Fitting a minibinder to a Capnocytophaga WG repeat protein

This site on a WG repeat protein from Capnocytophaga mixes greasy side chains with charged ones, across both loops and strands. A binder has to cover the former without stranding the latter away from water or a partner. All structures and binding effects here are computed, not measured.

The target sequence: MKEVQYISNVDNFLVVDDKLYFSNGKEVIDEKGHSILNCPLSLQFLNYKEPYFYIPDIYGNTYLIMEKETRFLKDIFIKKVISDSFLLVSKDKKTAILNIINNEFHYILNSRIFKFLEWKEKLFFKNKNTIQGIEIYTGQFLWEFPLSSLGKGKDYNTDEEFDYEVEQFVGIYNNILWVYIERGGFIGLDIQTGELKHHILGIPKGNLLGKVDSYVDSEEFYIFYRAKFILDEKKGIIIGLIADRFFEIDLNKEKITPMLYGMRDKMEKMNLKKYGVSGNTSLQGDLLYFYNDKELQFGILDINTKEIIYISEPIAVVERDDSFTRLRDLKVSENKVYILDSNHTLHIFEREE

The starting minibinder: MSFDDPDEMRENVHAFFLMLVASKGDKEAWVKILRELKRLVGEDKFYSVAKLMSDLIKTDIKDEEEKKGMLEALKEVFGNVS

Predicted starting complex, target first:
């Protein structure tokens, strides 16, 4: 892989259908150089769902960019595009469906939601220490799963008990909703009934393969904090990569158990000698892209072979007098890798076939 | 308190901004407030949170000395986000 281009003065960017869109702090620019929005406020939340761009702001408003017009939605924070006509929104500290054809609201919840998964006509969301399911267009209650039914967690450092909370709705596979519970492992719930079908607490000792920097207790599913898990629906697997550790859960097995693959020796052999993965990852096909923010390196793991097939040389960055430049975001297209640094430079690398 | 969801993030950052405003010209208090914010924010969100705070300060603080002092405190705690 080689750096073929860089773009200065990039605050944020998005890659959609192999096309680059970026903000320079006052406008959003497409890959042909056309300005598609003039907005002097922060564009930290640039989002796209065909046919819309939408940019929520810090005051709870949203800029909605459509083919023929741009709308400013005052006091409406778009959470998700459900369809061409319906948006899931926050308004008046409640959750609603906005019909953008007639501008009518239908409130479905009396509070905002922050952790949720929309799937077909269902909405699953965190409500304090519960998971609830509703019909998304009506708000009709489907089921509730109390996390207290799993018992309490116990902090391994302090021995204090704590109530479990949803960390991530990972996805749905074969009518099972997979949820990561902070310090509580994974659960699988029946999407129709909310019945607990799976609870994965730890990694069996025989399922730790390869070398890591530190011991992992196989009876504690201590997830490496801030890891985000990915459901690969085609393969029926949940994966995660953080530091020097690759997690995999094969959802097709009769007995579903996690695997942990240590990557320390592979990373060191390829000149990534510190910590490992420290930022977001991106899966494209069988290739999992990752980066180390401080070492200024990115790499590729083949999820089938469990091999690290590439680690870059440190990316050339502009250093400032009073701070170190770090990598802060990675996105991929079919043939390119896009890496944004903390000095507002977007680095573009091309894959060689 | 979380910074994973953009709607939650903006509200939490705004709450800390209001704490800066309440501290009225006290740079040591501003640094302390921003260090508490940094402690609660994951490293993967440091830039986003610092940028949102910077934008709030630049937009809503009218007194130029306060604005400059707050931005200096932000830079001391989170580093350069401009």
């Amino acid at each position: 892989m080689k750096e073929v281009q860089y773009i200065s003065n990039v605050d944020n960017f998005l890659v959609v259908d192999d096309k680059l869109y970026f903000s320079n702090g006052k406008e959003v620019i497409d890959e042909k150089g056309h300005s598609i929005l003039n907005c002097p406020l922060s564009l930290q939340f640039l989002n796209y769902k065909e046919p819309y761009f939408y940019i929520p702001d810090i005051y709870g408003n949203t800029y909605l960019i459509m083919e023929k017009e741009t709308r400013f939605l005052k006091d409406i924070f778009i959470k998700k595009v459900i369809s061409d006509s319906f948006l899931l929104v926050s308004k008046d500290k409640k959750t609603a469906i906005l019909n953008i054809i007639n501008n009518e609201f239908h409130y479905i919840l009396n509070s905002r939601i922050f952790k949720f998964l929309e799937w077909k006509e269902k909405l699953f969301f965190k409500n304090k220490n519960t998971i609830q399911g509703i019909e998304i267009y009506t708000g009709q209650f489907l089921w509730e799963f109390p996390l207290s039914s799993l018992g309490k967690g116990k902090d391994y450092n302090t021995d204090e008990e704590f109530d479990y909370e949803v960390e991530q709705f990972v996805g749905i596979y074969n009518n099972i909703l997979w949820v990561y519970i902070e310090r509580g492992g994974f659960i699988g719930l029946d999407i129709q009934t909310g019945e607990l079908k799976h609870h994965i607490l730890g990694i069996p000792k025989g399922n730790l393969l390869g070398k890591v920097d530190s011991y992992v207790d196989s009876e504690e599913f201590y997830i490496f904090y801030r890891a985000k898990f990915i459901l690969d629906e085609k393969k029926g697997i949940i994966i995660g990569l953080i530091a020097d550790r690759f997690f995999e859960i094969d959802l097709n097995k009769e007995k579903i158990t996690p695997m942990l693959y240590g990557m320390r020796d592979k990373m060191e052999k390829m000149n990534l000698k510190k910590y490992g993965v420290s930022g977001n990852t991106s899966l494209q096909g069988d290739l999992l892209y990752f980066y180390n923010d401080k070492e200024l390196q990115f790499g590729i793991l083949d999820i089938n072979t469990k091999e690290i097939i590439y680690i870059s040389e440190p990316i050339a960055v502009v250093e400032r007098d009073d701070s170190f430049t770090r990598l802060r975001d990675l996105k991929v297209s079919e043939n390119k890798v896009y890496i944004l640094d903390s000095n507002h430079t977007l680095h573009i690398f091309e894959r060689e076939e | 308190m979380s910074f994973d969801d953009p709607d939650e993030m903006r509200e939490n950052v705004h709450a800390f901004f209001l704490m800066l405003v309440a501290s009225k010209g006290d740079k040591e208090a501003w640094v302390k407030i921003l260090r508490e914010l940094k402690r609660l924010v994951g490293e993967d969100k440091f830039y986003s949170v610092a940028k949102l705070m910077s934008d709030l300060i630049k937009t809503d603080i009218k007194d130029e000395e306060e604005k400059k002092g707050m931005l200096e405190a932000l830079k001391e705690v989170f580093g350069n986000v401009s």

Each mutant is built from and compared with the parent, the best design so far. Replacements are always in the binder.

Problem: Is this binder improved by p.Glu8Asp/p.Glu43Arg/p.Leu56Ile?

Solution: It appears not; predicted binding worsens. Arg43 pairs with the target's Asp293 but sits against its like-charged Lys294. On helix 3, Ile56 loses leucine's contact with target Tyr59, while Asp8 still touches target Phe114. The parent stays.

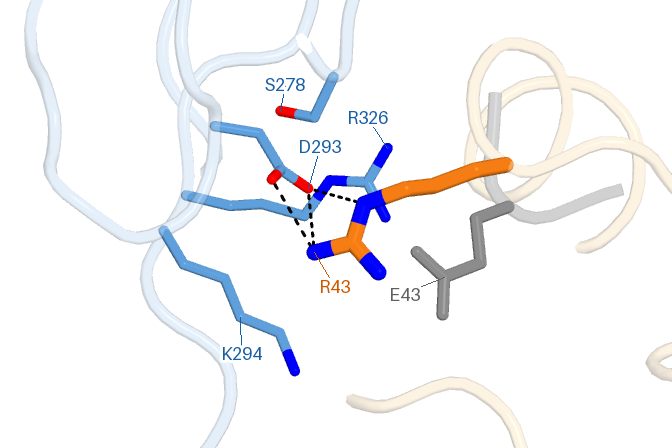
Position 43 in p.Glu43Arg near target Asp293, Lys294 and Arg326, with the old side chain gray, the new one orange and target residues blue. Only one of the repeated predictions is pictured each time, with dashes for its possible hydrogen bonds; the text counts only contacts that most of the models share.

Problem: Is p.Glu43Asp/p.Asp55Asn/p.Lys75Glu harmful or helpful to the complex?

Solution: Harmful, the model predicts. Asp43 pairs with target Lys294 but also nears Asp293, and Asn55 keeps the hydrogen bond to target Ser42. Reversing the charge at 75 removes a salt bridge to target Asp322, and binder Leu56 loses its packing. Either loss could matter, and the parent stands.

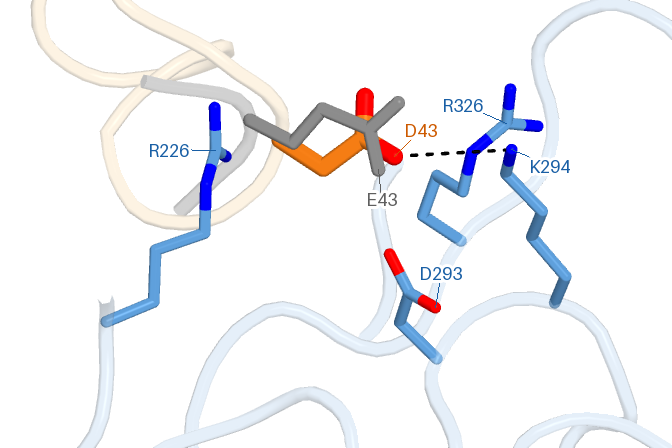
Here p.Glu43Asp is shown with target Arg226, Asp293, Lys294 and Arg326.

Problem: Will the target be bound less tightly after p.Asp5Glu/p.Glu8Asp/p.Asn80Glu?

Solution: Yes, far less tightly by prediction. In the parent, Asp5 pairs with target Lys79 and joins Glu8 against target Phe114, while Asn80 is peripheral. Both acid swaps preserve charge, so reach may matter, but the mutant has no reliable docking to inspect and is dropped.

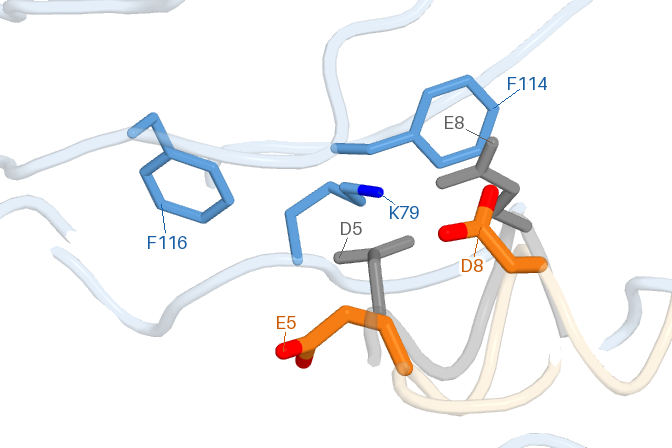
The replacements p.Asp5Glu/p.Glu8Asp appear beside target Lys79 and Phe114.

Problem: Does p.Glu8Met/p.Met9Gln/p.Leu52Ile make the binder stick better?

Solution: No, predicted binding is much worse. The parent's Met9 and Leu52 both cover target Phe45. A polar glutamine and a differently branched isoleucine may suit that ring poorly, and position 8 loses its charge too. The complex is too uncertain to separate these effects, and we keep the parent.

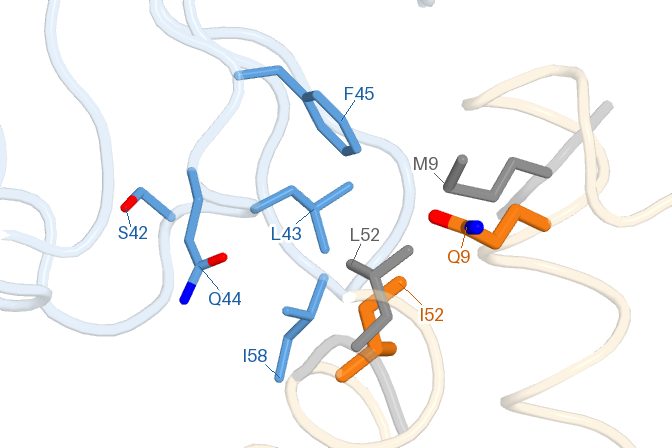
This view shows p.Met9Gln/p.Leu52Ile with target Gln44, Phe45 and Ile58.

Problem: Does p.Asp55Asn alone improve the binder?

Solution: It appears not; predicted binding hardly changes. Asn55 lets go of target Ser42, and binder Tyr47 loses its hydrogen bond to target His344, so both contacts look dispensable. The earlier setback involving Asn55 probably owes more to its companions. Asp55 stays.

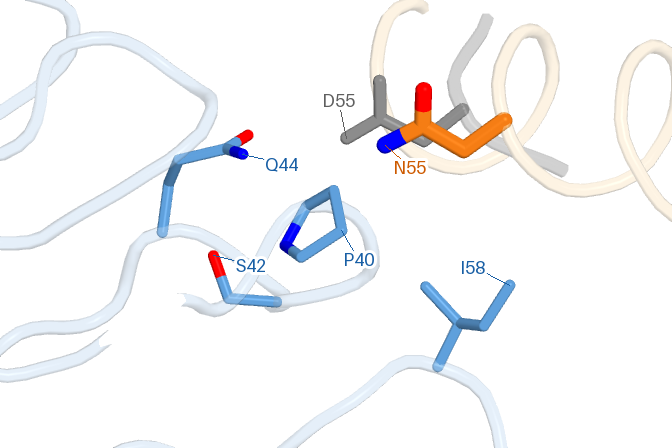
Target Pro40, Ser42, Gln44 and Ile58 surround p.Asp55Asn.

Problem: Does p.Asp5His/p.Lys75Glu help or harm the complex?

Solution: It does great harm in the prediction, and is discarded. The replacements remove the charges behind two salt bridges, from Asp5 to target Lys79 and from Lys75 to target Asp322. That plausibly explains why no convincing complex emerges.

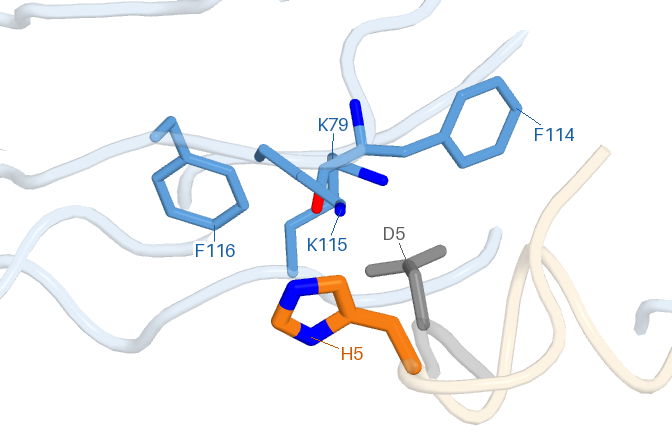
Here p.Asp5His is drawn with target Lys79, Phe114 and Lys115.

Problem: Does the hold on the target loosen with p.Met9Val/p.Ser48Glu?

Solution: Yes, the modelled hold is weaker. Valine is shorter than methionine and no longer reaches target Phe45, which Glu48 only grazes. Helix 1 seems to shift, gaining contacts with target Tyr59 while its Asp7 loses target Lys79, Ser90 and Phe114. The parent remains.

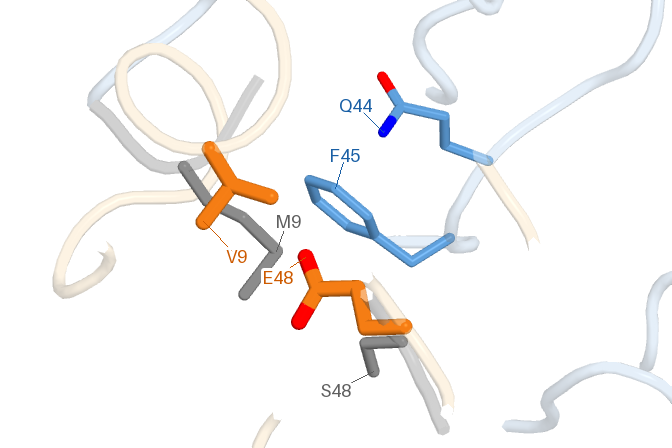
The pair p.Met9Val/p.Ser48Glu is shown beside target Gln44 and Phe45.

Problem: Would the binder stick better with p.Pro6Ile/p.Arg10Asp/p.Val81Leu?

Solution: No, it is expected to bind far worse, so we drop it. In the parent, Pro6 rests on target Phe45 and Phe77, Arg10 lies along target Ile58, Gly60 and Phe77, and Val81 is marginal. A short aspartate probably cannot cover what arginine does, though no dependable pose is available to check.

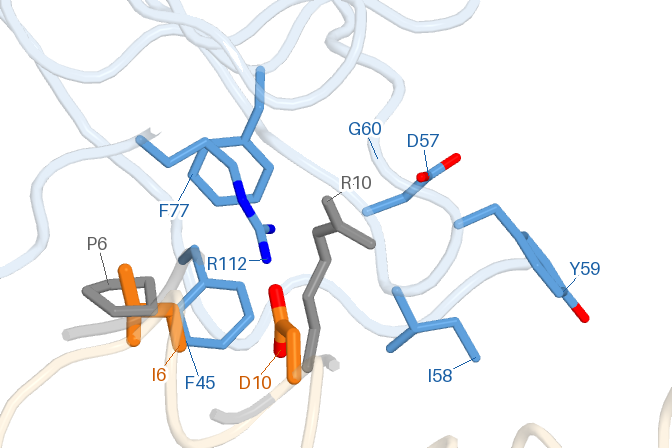
With the mutant laid onto the parent's pose, p.Pro6Ile/p.Arg10Asp appears near target Phe45, Ile58 and Phe77.

Problem: Is the binder improved by p.Glu11Asp?

Solution: It appears so; predicted binding strengthens. The shorter acid on helix 1 keeps the salt bridge to target Arg112 and adds one to target Lys93, apparently placing its charge where both can use it. This single replacement becomes part of the parent.

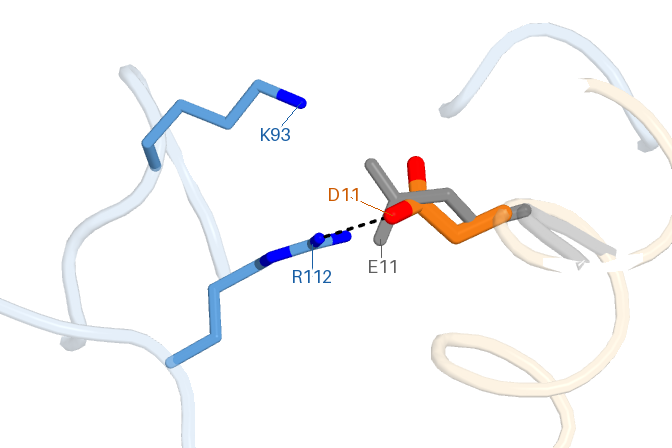
Target Lys93 and Arg112 are drawn with p.Glu11Asp.

Problem: Is p.Asp11Lys/p.Lys51Tyr/p.Asp60Glu harmful or helpful?

Solution: Very harmful, by prediction, with no credible docking. Lys11 puts a positive charge where the parent pairs with target Lys93 and Arg112, making it a natural suspect. But Lys51's packing on target Ser42 and Gln44, and Asp60's hydrogen bond to target Tyr59, are also at stake. None is kept.

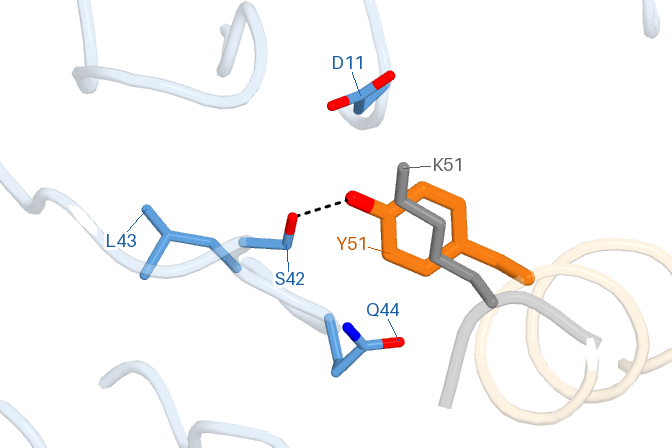
This close-up shows p.Lys51Tyr with target Asp11, Ser42 and Gln44.

Problem: Will the target be held less tightly after p.Asp60Ile?

Solution: Yes, computed binding weakens. Isoleucine touches target Tyr59 but cannot hydrogen-bond to it as aspartate does. Other contacts reshuffle, with binder Arg10 leaving target Ile58 and binder Leu52 leaving target Phe45. The new contacts seem not to repay these losses, so Asp60 stays.

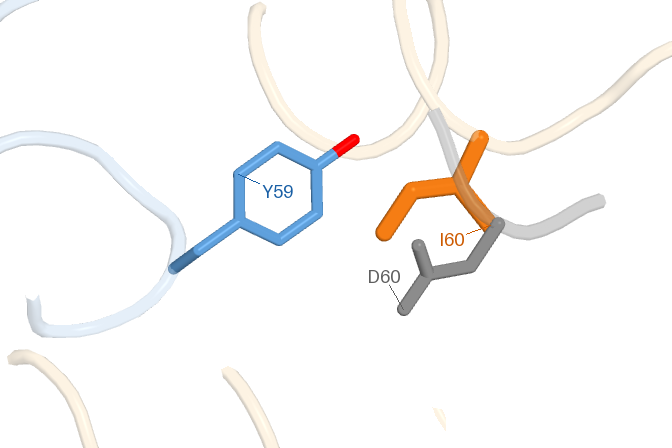
Here p.Asp60Ile sits beside target Tyr59.

Problem: Does p.Asp7Glu/p.Tyr47Phe make the binder stick better?

Solution: Yes, predicted binding improves. Glu7 keeps the salt bridges to target Lys79 and Arg112 and the hydrogen bond to Ser90, and its longer chain adds packing on Arg112. Phe47 gives up a hydrogen bond to target Asp11 but lies against Arg326, Arg328 and Ser342. Binder Arg10 also gains a hydrogen bond to the target's Ile58 backbone. Both replacements go forward, with the credit unresolved.

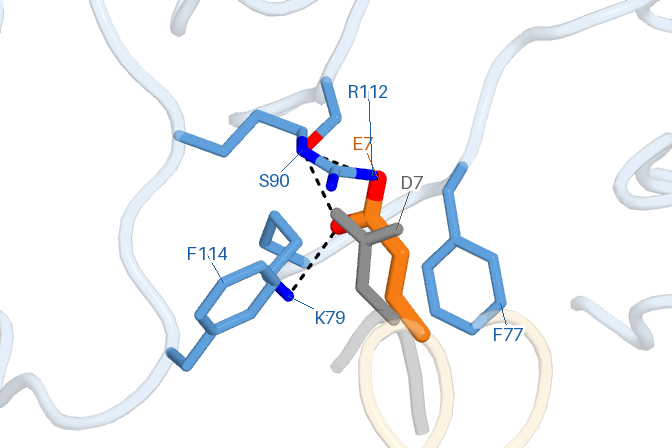
Target Phe77, Lys79, Ser90, Arg112 and Phe114 frame p.Asp7Glu.

Problem: Is the binder improved by p.Trp30Gln/p.Glu43Asp/p.Ser48Asn?

Solution: It appears so; modelled binding tightens, and all three join the parent. Asn48 reaches target Phe45, which serine misses. The loop acid at 43 switches partners from target Arg226 to Arg326, while position 30 makes no lasting contact either way. Asp43 also appeared in an earlier, weaker mutant, so it is no guarantee of improvement.

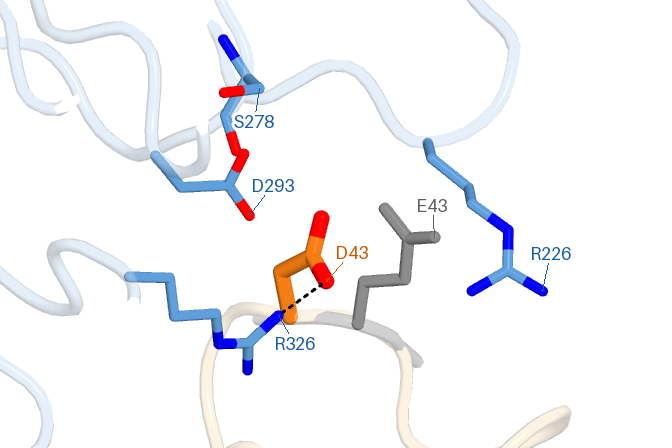
This view places p.Glu43Asp among target Arg226, Asp293 and Arg326.

Problem: Does p.Glu7Leu/p.Glu8Lys harm or help the complex?

Solution: It is predicted to do severe harm, leaving no trustworthy pose. Leucine cannot reproduce Glu7's bonds to target Lys79, Ser90 and Arg112, and Lys8 brings positive charge toward an already basic patch. Both plausibly contribute, and neither is kept.

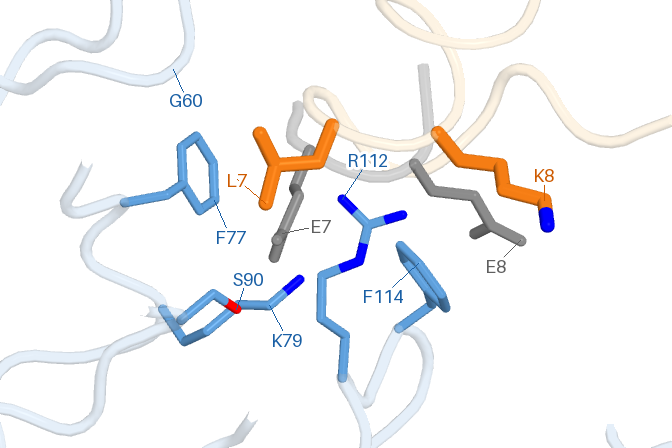
The pair p.Glu7Leu/p.Glu8Lys is shown with target Lys79, Ser90, Arg112 and Phe114.

Problem: Will binding be looser after p.Asn48Val/p.Leu52Ile/p.Thr59Arg?

Solution: Yes, looser in the model. Along helix 3, Val48 loses target Phe45, and Ile52 keeps target Leu43 but loses Ile58. Arg59 adds packing on target Leu41 and Tyr59, apparently too little to compensate. The parent holds.

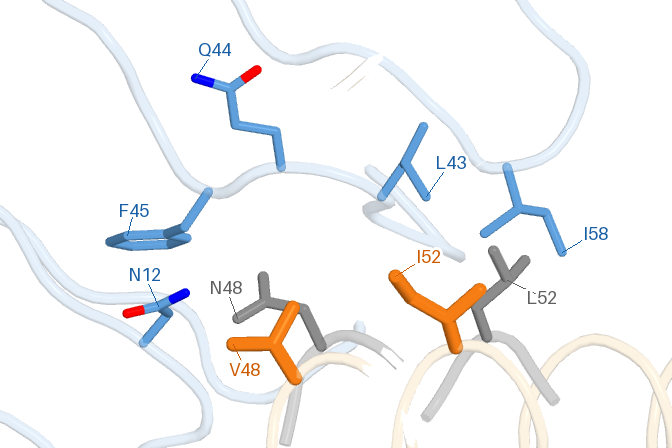
Here p.Asn48Val/p.Leu52Ile appears with target Leu43, Phe45 and Ile58.

Problem: Does the binder stick better with p.Asp4Gln/p.Phe47Tyr?

Solution: No, predicted binding stays roughly where it was. Gln4 trades a salt bridge to target Lys228 for a hydrogen bond and removes a like charge near target Glu167, changes that may cancel. Tyr47 keeps target Arg328 and Ser342 but loses Arg326. The parent is unchanged.

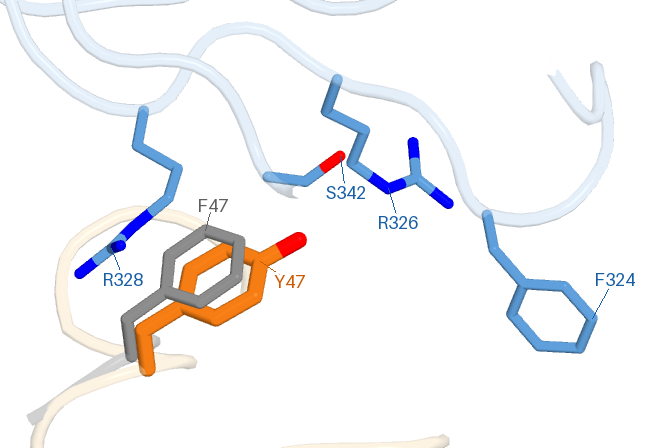
Target Phe324, Arg326, Arg328 and Ser342 accompany p.Phe47Tyr.

Problem: Is the binder improved by p.Glu7Gln/p.Arg39Pro?

Solution: It appears not; predicted binding worsens. Gln7 still packs on target Phe77 and Phe114 and hydrogen-bonds to Lys79 and Ser90, but both salt bridges vanish, suggesting that charge matters here. Proline could also disturb helix 2, and nearby binder Asp43 loses target Arg326. We keep the parent.

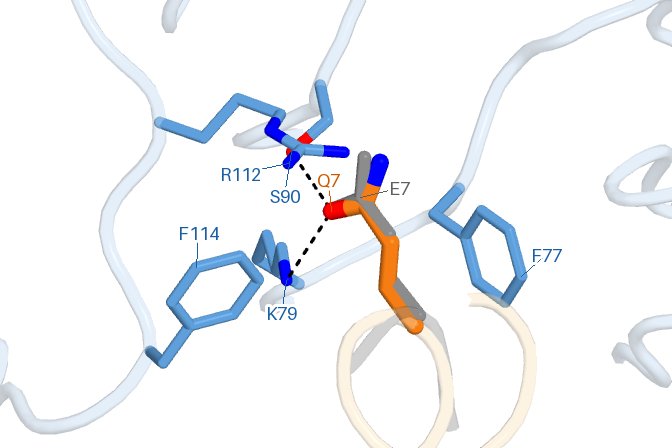
This close-up shows p.Glu7Gln with target Phe77, Lys79, Ser90, Arg112 and Phe114.

The best design carries p.Asp7Glu/p.Glu11Asp/p.Trp30Gln/p.Glu43Asp/p.Tyr47Phe/p.Ser48Asn. It is predicted to bind far better than the start, with a confidently modelled interface.

Its sequence: MSFDDPEEMRDNVHAFFLMLVASKGDKEAQVKILRELKRLVGDDKFFNVAKLMSDLIKTDIKDEEEKKGMLEALKEVFGNVS

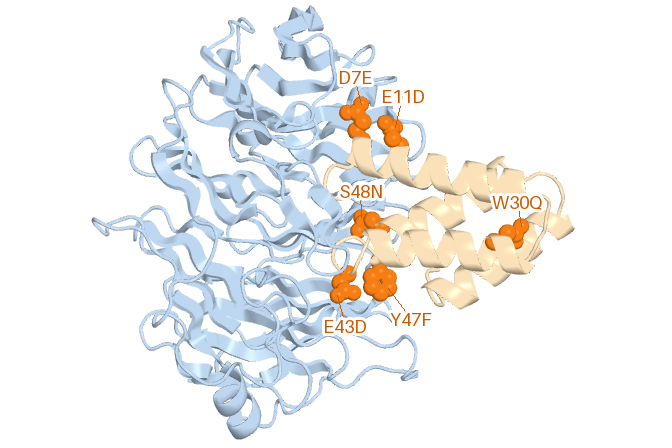
The whole final complex shows the target in pale blue, the binder in pale orange and the changed side chains as orange spheres.

The predictions favor acids at binder positions 5, 7 and 11, facing the target's Lys79 and Arg112. Aspartate at 11 is the only gain traced to a single replacement, although its extra bridge to target Lys93 is absent from the final model. They also favor covering the target's greasy Leu43, Phe45, Ile58 and Tyr59 with the binder's Pro6, Met9, Arg10, Asn48 and Leu52. An acid at 43 and an aromatic ring at 47 suit the target's Arg326 and Arg328, while positions 4 and 55 seem to tolerate amides.

The changes to avoid, judging mostly from combined replacements, are removing or reversing the acids at 5, 7, 8 and 11, reversing Lys75, and putting beta-branched side chains at 9, 48, 52 or 56. At 60, aspartate is predicted to serve better than greasy isoleucine.